# Designing a minibinder for a Bacillales isochorismatase

Target isochorismatase sequence: MKMKALLVLDMQKGILECKDFSVEKELITNVIEKFKTENEPIIFLKHRDDNPESTLYYESIGSELVEEYTGYADYIVEKTTPSTFKETGVEEILTKHQVDHVVIVGFNTEY

Starting binder sequence: QYYFYFNGDIPLLVILFDASTGDLYLFRGVLTSNGGYVPVEYEVRRTSNREERIREAFKAIDEIDEELEENQ

Predicted starting complex, target first:
Amino acid sequence: MKMKALLVLDMQKGILECKDFSVEKELITNVIEKFKTENEPIIFLKHRDDNPESTLYYESIGSELVEEYTGYADYIVEKTTPSTFKETGVEEILTKHQVDHVVIVGFNTEY
Amino acid sequence: QYYFYFNGDIPLLVILFDASTGDLYLFRGVLTSNGGYVPVEYEVRRTSNREERIREAFKAIDEIDEELEENQ
């Protein structure tokens, strides 16, 4: 039996609260609910920025996940690059759950 | 050492919105053993019609589910 995992990228206040993303969030929520229904692991990734002037500065409100999504996560991990999950702990989670297919949703931002 | 947790590459589907432009990045690829990903099948959709973007994304998810059933 195959196991899927969902990686949900950058659902953070500093990204999502500056524009109306209601249509995009509807899609993302429906995908999350599908994985929830199928009892497949859901991993949220937060982009960490160490620059105090960044909207995603790790001590700022902007770095926080949007509150409507915090209850969906089986795991929350941090990343420091937009395009790689190296050293985030994601690979360990995928191995633990014997995941053999990945779906990625969310936002891709310029860093 | 960290990337030794993978015994090979994992198939993936990517559905990402660009927060600055609103573009949808929709493609198939492989999550590599070093934590990156490489497109294997590639389609970037640019559209101002949000409903069309949503429809295309759901279609892609359905296609993944169909392929998983076929490969069991």

All structures and binding changes here are computational predictions, not measurements.

## 1. Mutant I10L/A19P

What happens with leucine in the binder's first strand and proline in the following loop?

Result: I10L/A19P is predicted to boost binding greatly and becomes the incumbent. Leu10 keeps isoleucine's contact with target Asp100 but loses His101. Ala19 made a backbone hydrogen bond to target Lys19, whereas Pro19 rests against target Glu24 in a shifted pose. Proline may stiffen the loop, though neither edit can be credited alone.

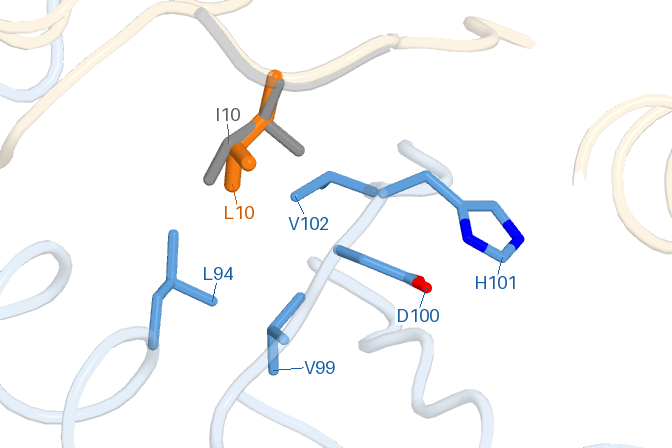
I10L with target Leu94, Val99, Asp100, His101 and Val102 (old side chain gray, new orange, target blue). Here and below, any dashes link polar atoms that lie close in one sampled model; only those that persist from model to model count as bonds in the text.

## 2. Mutant L13I/I15T

How do isoleucine and threonine fare midway along the first strand?

Result: With L13I/I15T, the modelled interface deteriorates sharply, and the binder cannot be placed reliably. Leu13 made backbone hydrogen bonds to target Val102 and Ile104, while Ile15 bonded to target Ile104 and touched Val103. Polar threonine may suit this hydrophobic strand poorly, or the altered branching at position 13 may interfere.

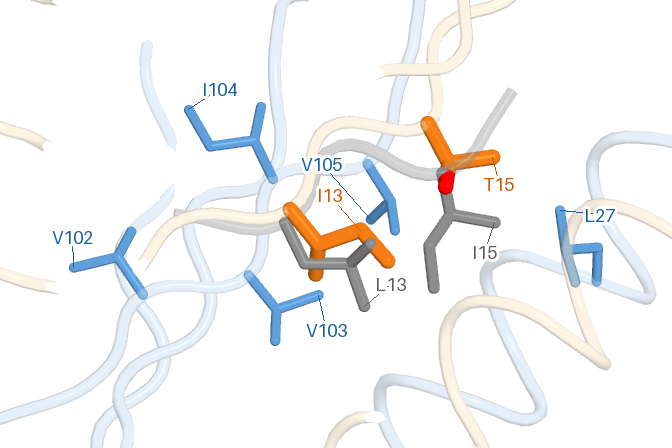
L13I/I15T with target Leu27, Val102, Val103, Ile104 and Val105.

## 3. Mutant P11E/Q72N

What if the first strand's proline becomes glutamate and the terminal side chain shortens?

Result: P11E/Q72N is predicted to bind more weakly. Like Pro11, Glu11 touches target His101 and pairs with the Val102 backbone, and it adds a backbone bond to target Asp100. Asn72 reaches target Met1 and Lys2, where Gln72 had no lasting partner. However, the pose shifts and binder Leu12, Ile15 and Phe17 lose hydrophobic contacts, perhaps outweighing the gains.

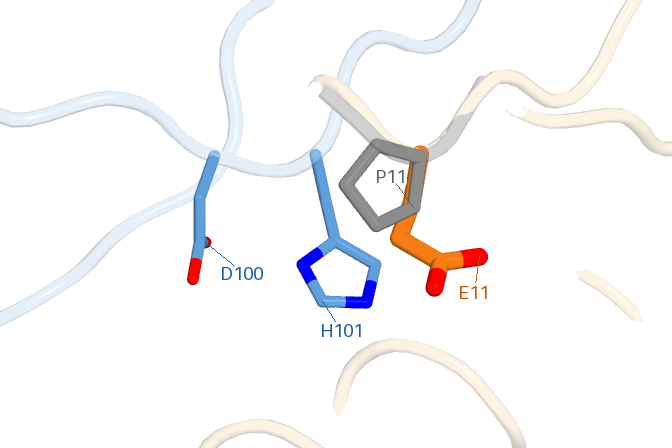
P11E beside target Asp100 and His101.

## 4. Mutant P11E/N71S

How does Glu11 behave alongside serine at the helix end?

Result: P11E/N71S is predicted to diminish binding. Glu11 adds a salt bridge to target Lys2 and a backbone bond to Asp100, while Ser71 only grazes the target. The binder moves, taking Ile15 off target Val103, Phe17 off Val23 and Pro19 off Glu24.

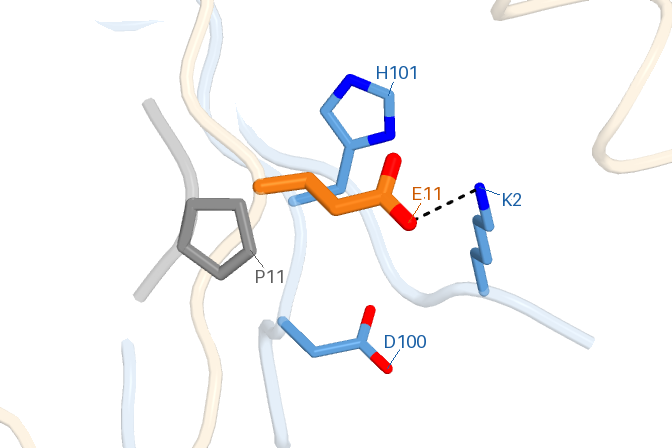
P11E with target Lys2, Asp100 and His101.

## 5. Mutant L24F/A57E

What do a ring in the second strand and an acid in the helix do?

Result: L24F/A57E is predicted to bind far more weakly. Leu24 and Ala57 brushed target Leu27, but neither replacement holds a contact, and binder Phe17 leaves target Val23 and Leu27. Extra bulk or charge beside this hydrophobic patch may force the accompanying change of pose.

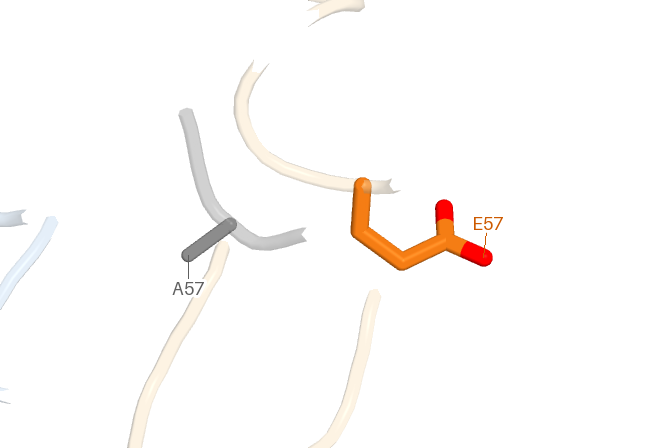
A57E, with the old binder overlaid on the new pose and no target residue near enough to draw.

## 6. Mutant L68V/N71S

What follows from two smaller side chains near the helix end?

Result: The modelled interface improves with L68V/N71S, which becomes the incumbent. Leu68 touched target His101; Val68 touches Asp100 as well. Binder Gln72 gains a hydrogen bond to target Asp100, and Leu13 meets target Val103. Position 71 has no persistent contact either way, so valine seems the likelier contributor, although it is not tested alone.

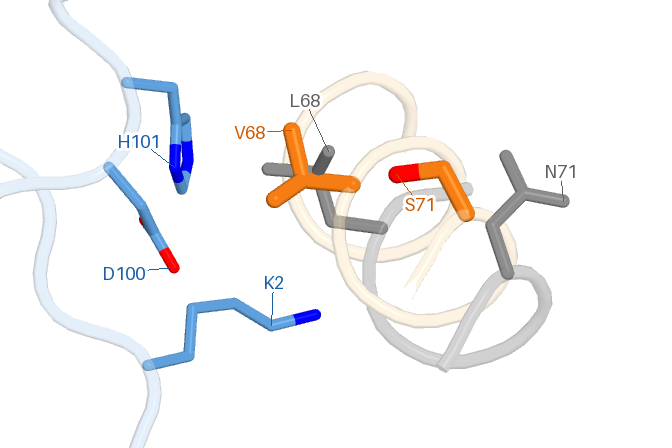
L68V/N71S with target Lys2, Asp100 and His101.

## 7. Mutant P11E/S20F

How does the new incumbent respond to Glu11 plus a loop phenylalanine?

Result: P11E/S20F is predicted to diminish binding. Position 20 stays off the target. Glu11 adds its backbone bond to target Asp100, but binder Gln72 loses its own bond there, and Leu12 separates from target Ile104.

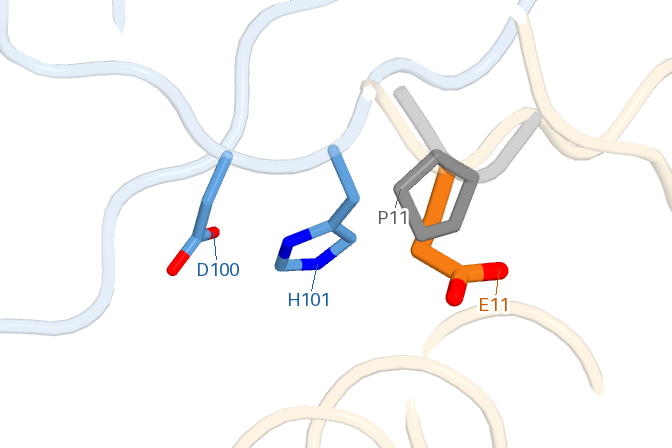
P11E near target Asp100 and His101.

## 8. Mutant P11E/Q72N

What does this earlier pair do with Val68 and Ser71 in place?

Result: The modelled interface deteriorates greatly with P11E/Q72N. Glu11 adds bonds to target Lys2, Asp100 and His101, while position 72 trades its hydrogen bond to target Asp100 for contact with Met1. The pose changes, and binder Phe17, Pro19 and Leu31 lose target Val23, Glu24 and Phe85, respectively. Local polar gains apparently cannot offset these losses.

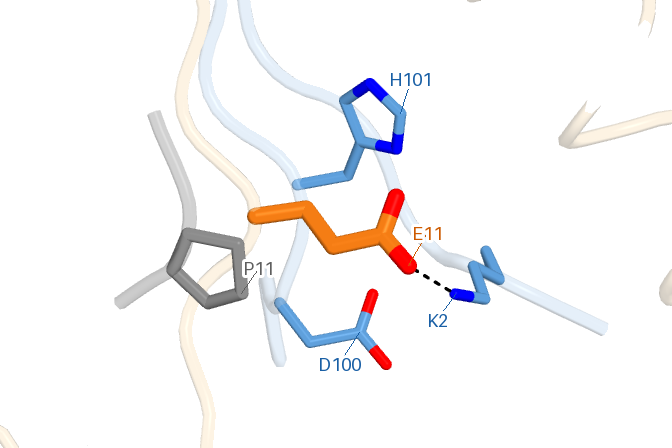
P11E alongside target Lys2, Asp100 and His101.

## 9. Mutant P11E/E70A

What if the strand gains an acid while the helix loses one?

Result: P11E/E70A is predicted to bind more weakly. Neither residue at position 70 engages the target. Glu11 again bonds to the target's Asp100 backbone, while binder Leu12 and Leu13 lose their packing against target Ile104 and Val103. Net charge is unchanged, which suggests a local problem in the strand.

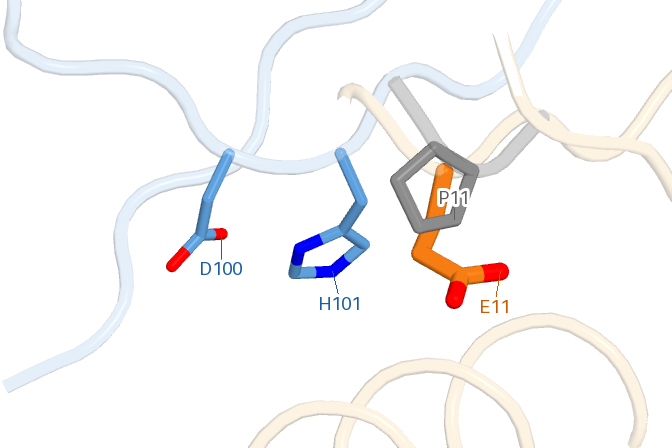
P11E next to target Asp100 and His101.

## 10. Mutant P11E/I54A

How does Glu11 combine with a trimmed side chain early in the helix?

Result: P11E/I54A is predicted to diminish binding sharply. Ile54 lay against target Asn30, whereas Ala54 only skims target Leu27. Glu11 adds its usual backbone bond, but the binder shifts and loses contacts with target Val23, Glu24 and Phe85. Reduced helix packing may compound the strand edit.

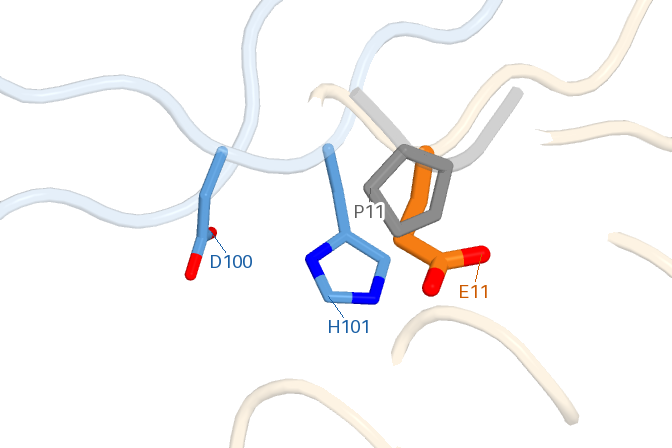
P11E with target Asp100 and His101.

## 11. Mutant P11E/N49R

What about Glu11 with arginine in the loop before the helix?

Result: P11E/N49R is predicted to bind much more weakly. Arg49, like Asn49, finds no stable target partner. Glu11 forms a salt bridge with target Lys2, but in the altered pose Phe17 leaves target Val23 and Leu27, and Pro19 leaves Glu24. Losing this grip on the target helix probably matters more.

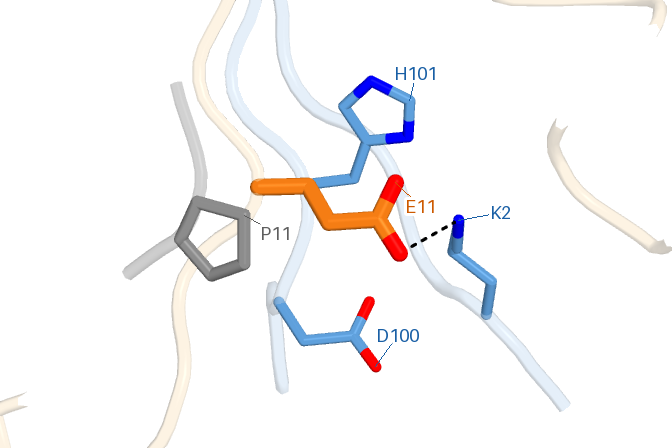
P11E near target Lys2, Asp100 and His101.

## 12. Mutant I15Q/P19A

What happens when glutamine enters the first strand and position 19 reverts to alanine?

Result: The modelled interface deteriorates severely with I15Q/P19A. Gln15 adds hydrogen bonds to target His101 and Val102, and Ala19 pairs with target Gly106. Binder Phe17 now bonds to target Ile104, while Pro11 loses His101 and Val102. This pattern suggests that the paired strands slip out of register.

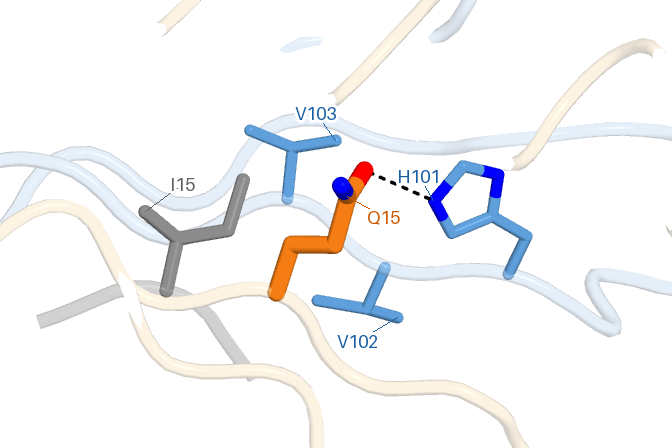
I15Q with target His101, Val102 and Val103, the old binder overlaid on the new pose.

## 13. Mutant V14I/V68G

What comes of enlarging a strand residue and putting glycine in the helix?

Result: V14I/V68G is predicted to diminish binding. Ile14 touches target Ile104 just as valine did, but Gly68 gives up target Asp100 and His101. Glycine lacks a side chain and tends to loosen helices, making it the likelier cause.

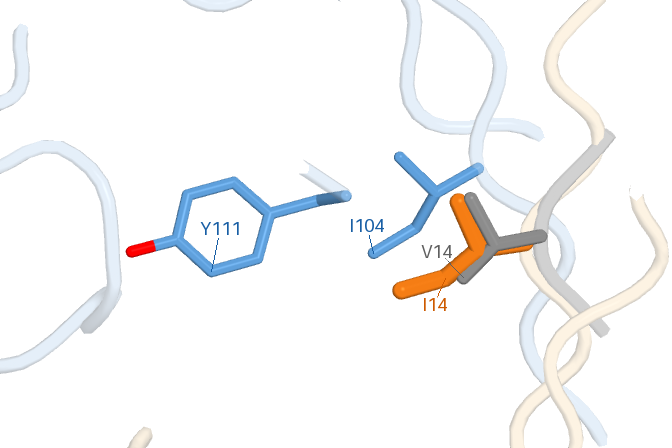
V14I with target Ile104 and Tyr111.

## 14. Mutant F6V/P11K

How does a positive charge at position 11 fare, together with a smaller loop residue?

Result: F6V/P11K is predicted to bind more weakly. Position 6 remains outside the interface. Lys11 keeps the backbone bond to target Val102 but loses proline's contact with His101, and binder Leu12 leaves target Ile104. Mutants with either charge here fall behind, suggesting that proline's shape matters.

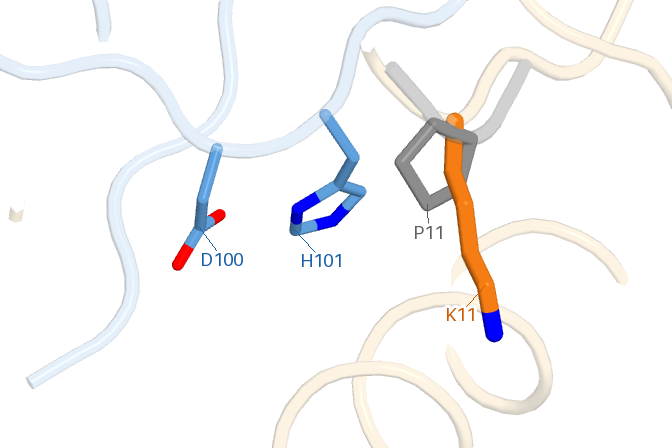
P11K beside target Asp100 and His101.

## 15. Mutant V68F/E69D

What do an aromatic ring and a shorter acid do late in the helix?

Result: With V68F/E69D, the modelled interface deteriorates. Phe68 keeps target His101 and gains a backbone hydrogen bond to Lys2, but both it and Gln72 lose target Asp100. Glu69 formed a salt bridge with target Lys2, which Asp69 hardly reaches. Excess bulk, shortened reach or both could be responsible.

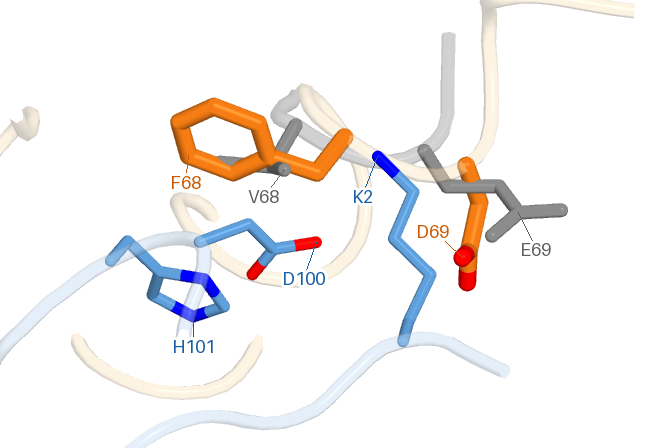
V68F/E69D with target Lys2, Asp100 and His101.

## 16. Mutant F6K/I54S

What if hydrophobic residues in a loop and the helix turn polar?

Result: F6K/I54S leaves predicted binding essentially unchanged, and the incumbent stays. Position 6 still has no lasting target contact. Ser54 replaces packing against target Asn30 with a hydrogen bond, possibly balancing the contacts lost between binder Arg53 and target Leu27, and binder Ile61 and target Val31.

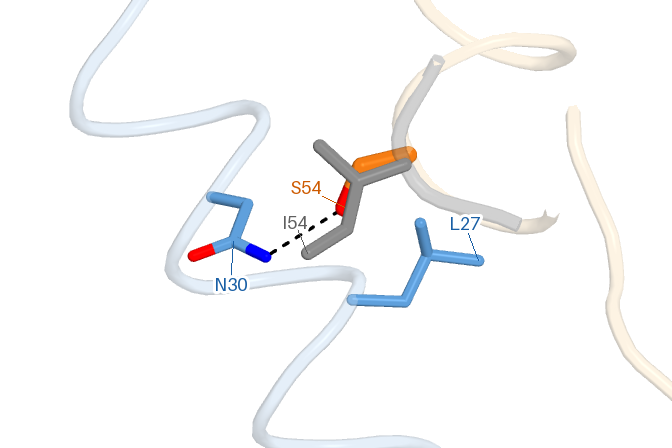
I54S with target Leu27 and Asn30.

## The final design and what the target wants

The best design is mutant 6, carrying I10L/A19P/L68V/N71S. It is predicted to bind far more tightly than the starting binder.

Final sequence: QYYFYFNGDLPLLVILFDPSTGDLYLFRGVLTSNGGYVPVEYEVRRTSNREERIREAFKAIDEIDEEVEESQ

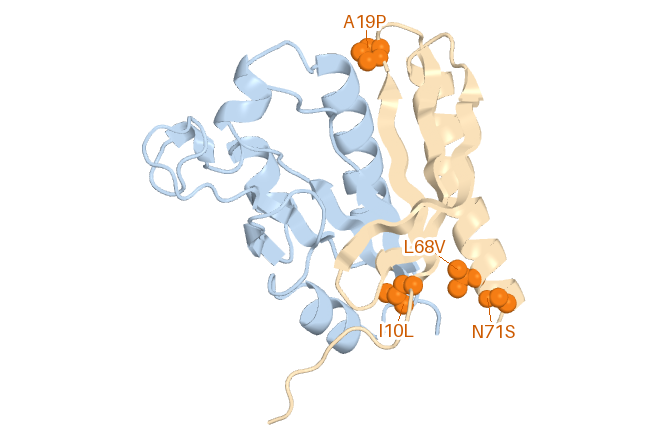
The final complex, with the target pale blue, the binder pale orange and side chains changed from the start as orange spheres.

The predictions favor a hydrophobic binder strand from Leu10 to Phe17, with the backbones of Pro11, Leu13 and Ile15 pairing with target Val102 and Ile104. They favor proline at 11, although its replacements always come with another edit. Aromatic Phe17 covers target Val23 and Leu27, Pro19 meets target Glu24, and Leu31 rests on target Phe85.

On the binder helix, hydrophobic Phe58 and Ile61 cover target Val31 and Lys34. Arg50 and Arg53 pair with target Glu26, while Asp62, Asp65 and Glu69 meet target Lys34, Lys4 and Lys2. The models prefer compact valine at 68 and a Gln72 that reaches target Asp100. Position 54 appears to accept either packing or hydrogen bonding with target Asn30.

The predictions disfavor mutants with charge at 11, polar residues at 15, added bulk or charge at 24 and 57, or glycine or phenylalanine at 68. New salt bridges and hydrogen bonds seem a poor trade when the binder shifts and loses hydrophobic packing.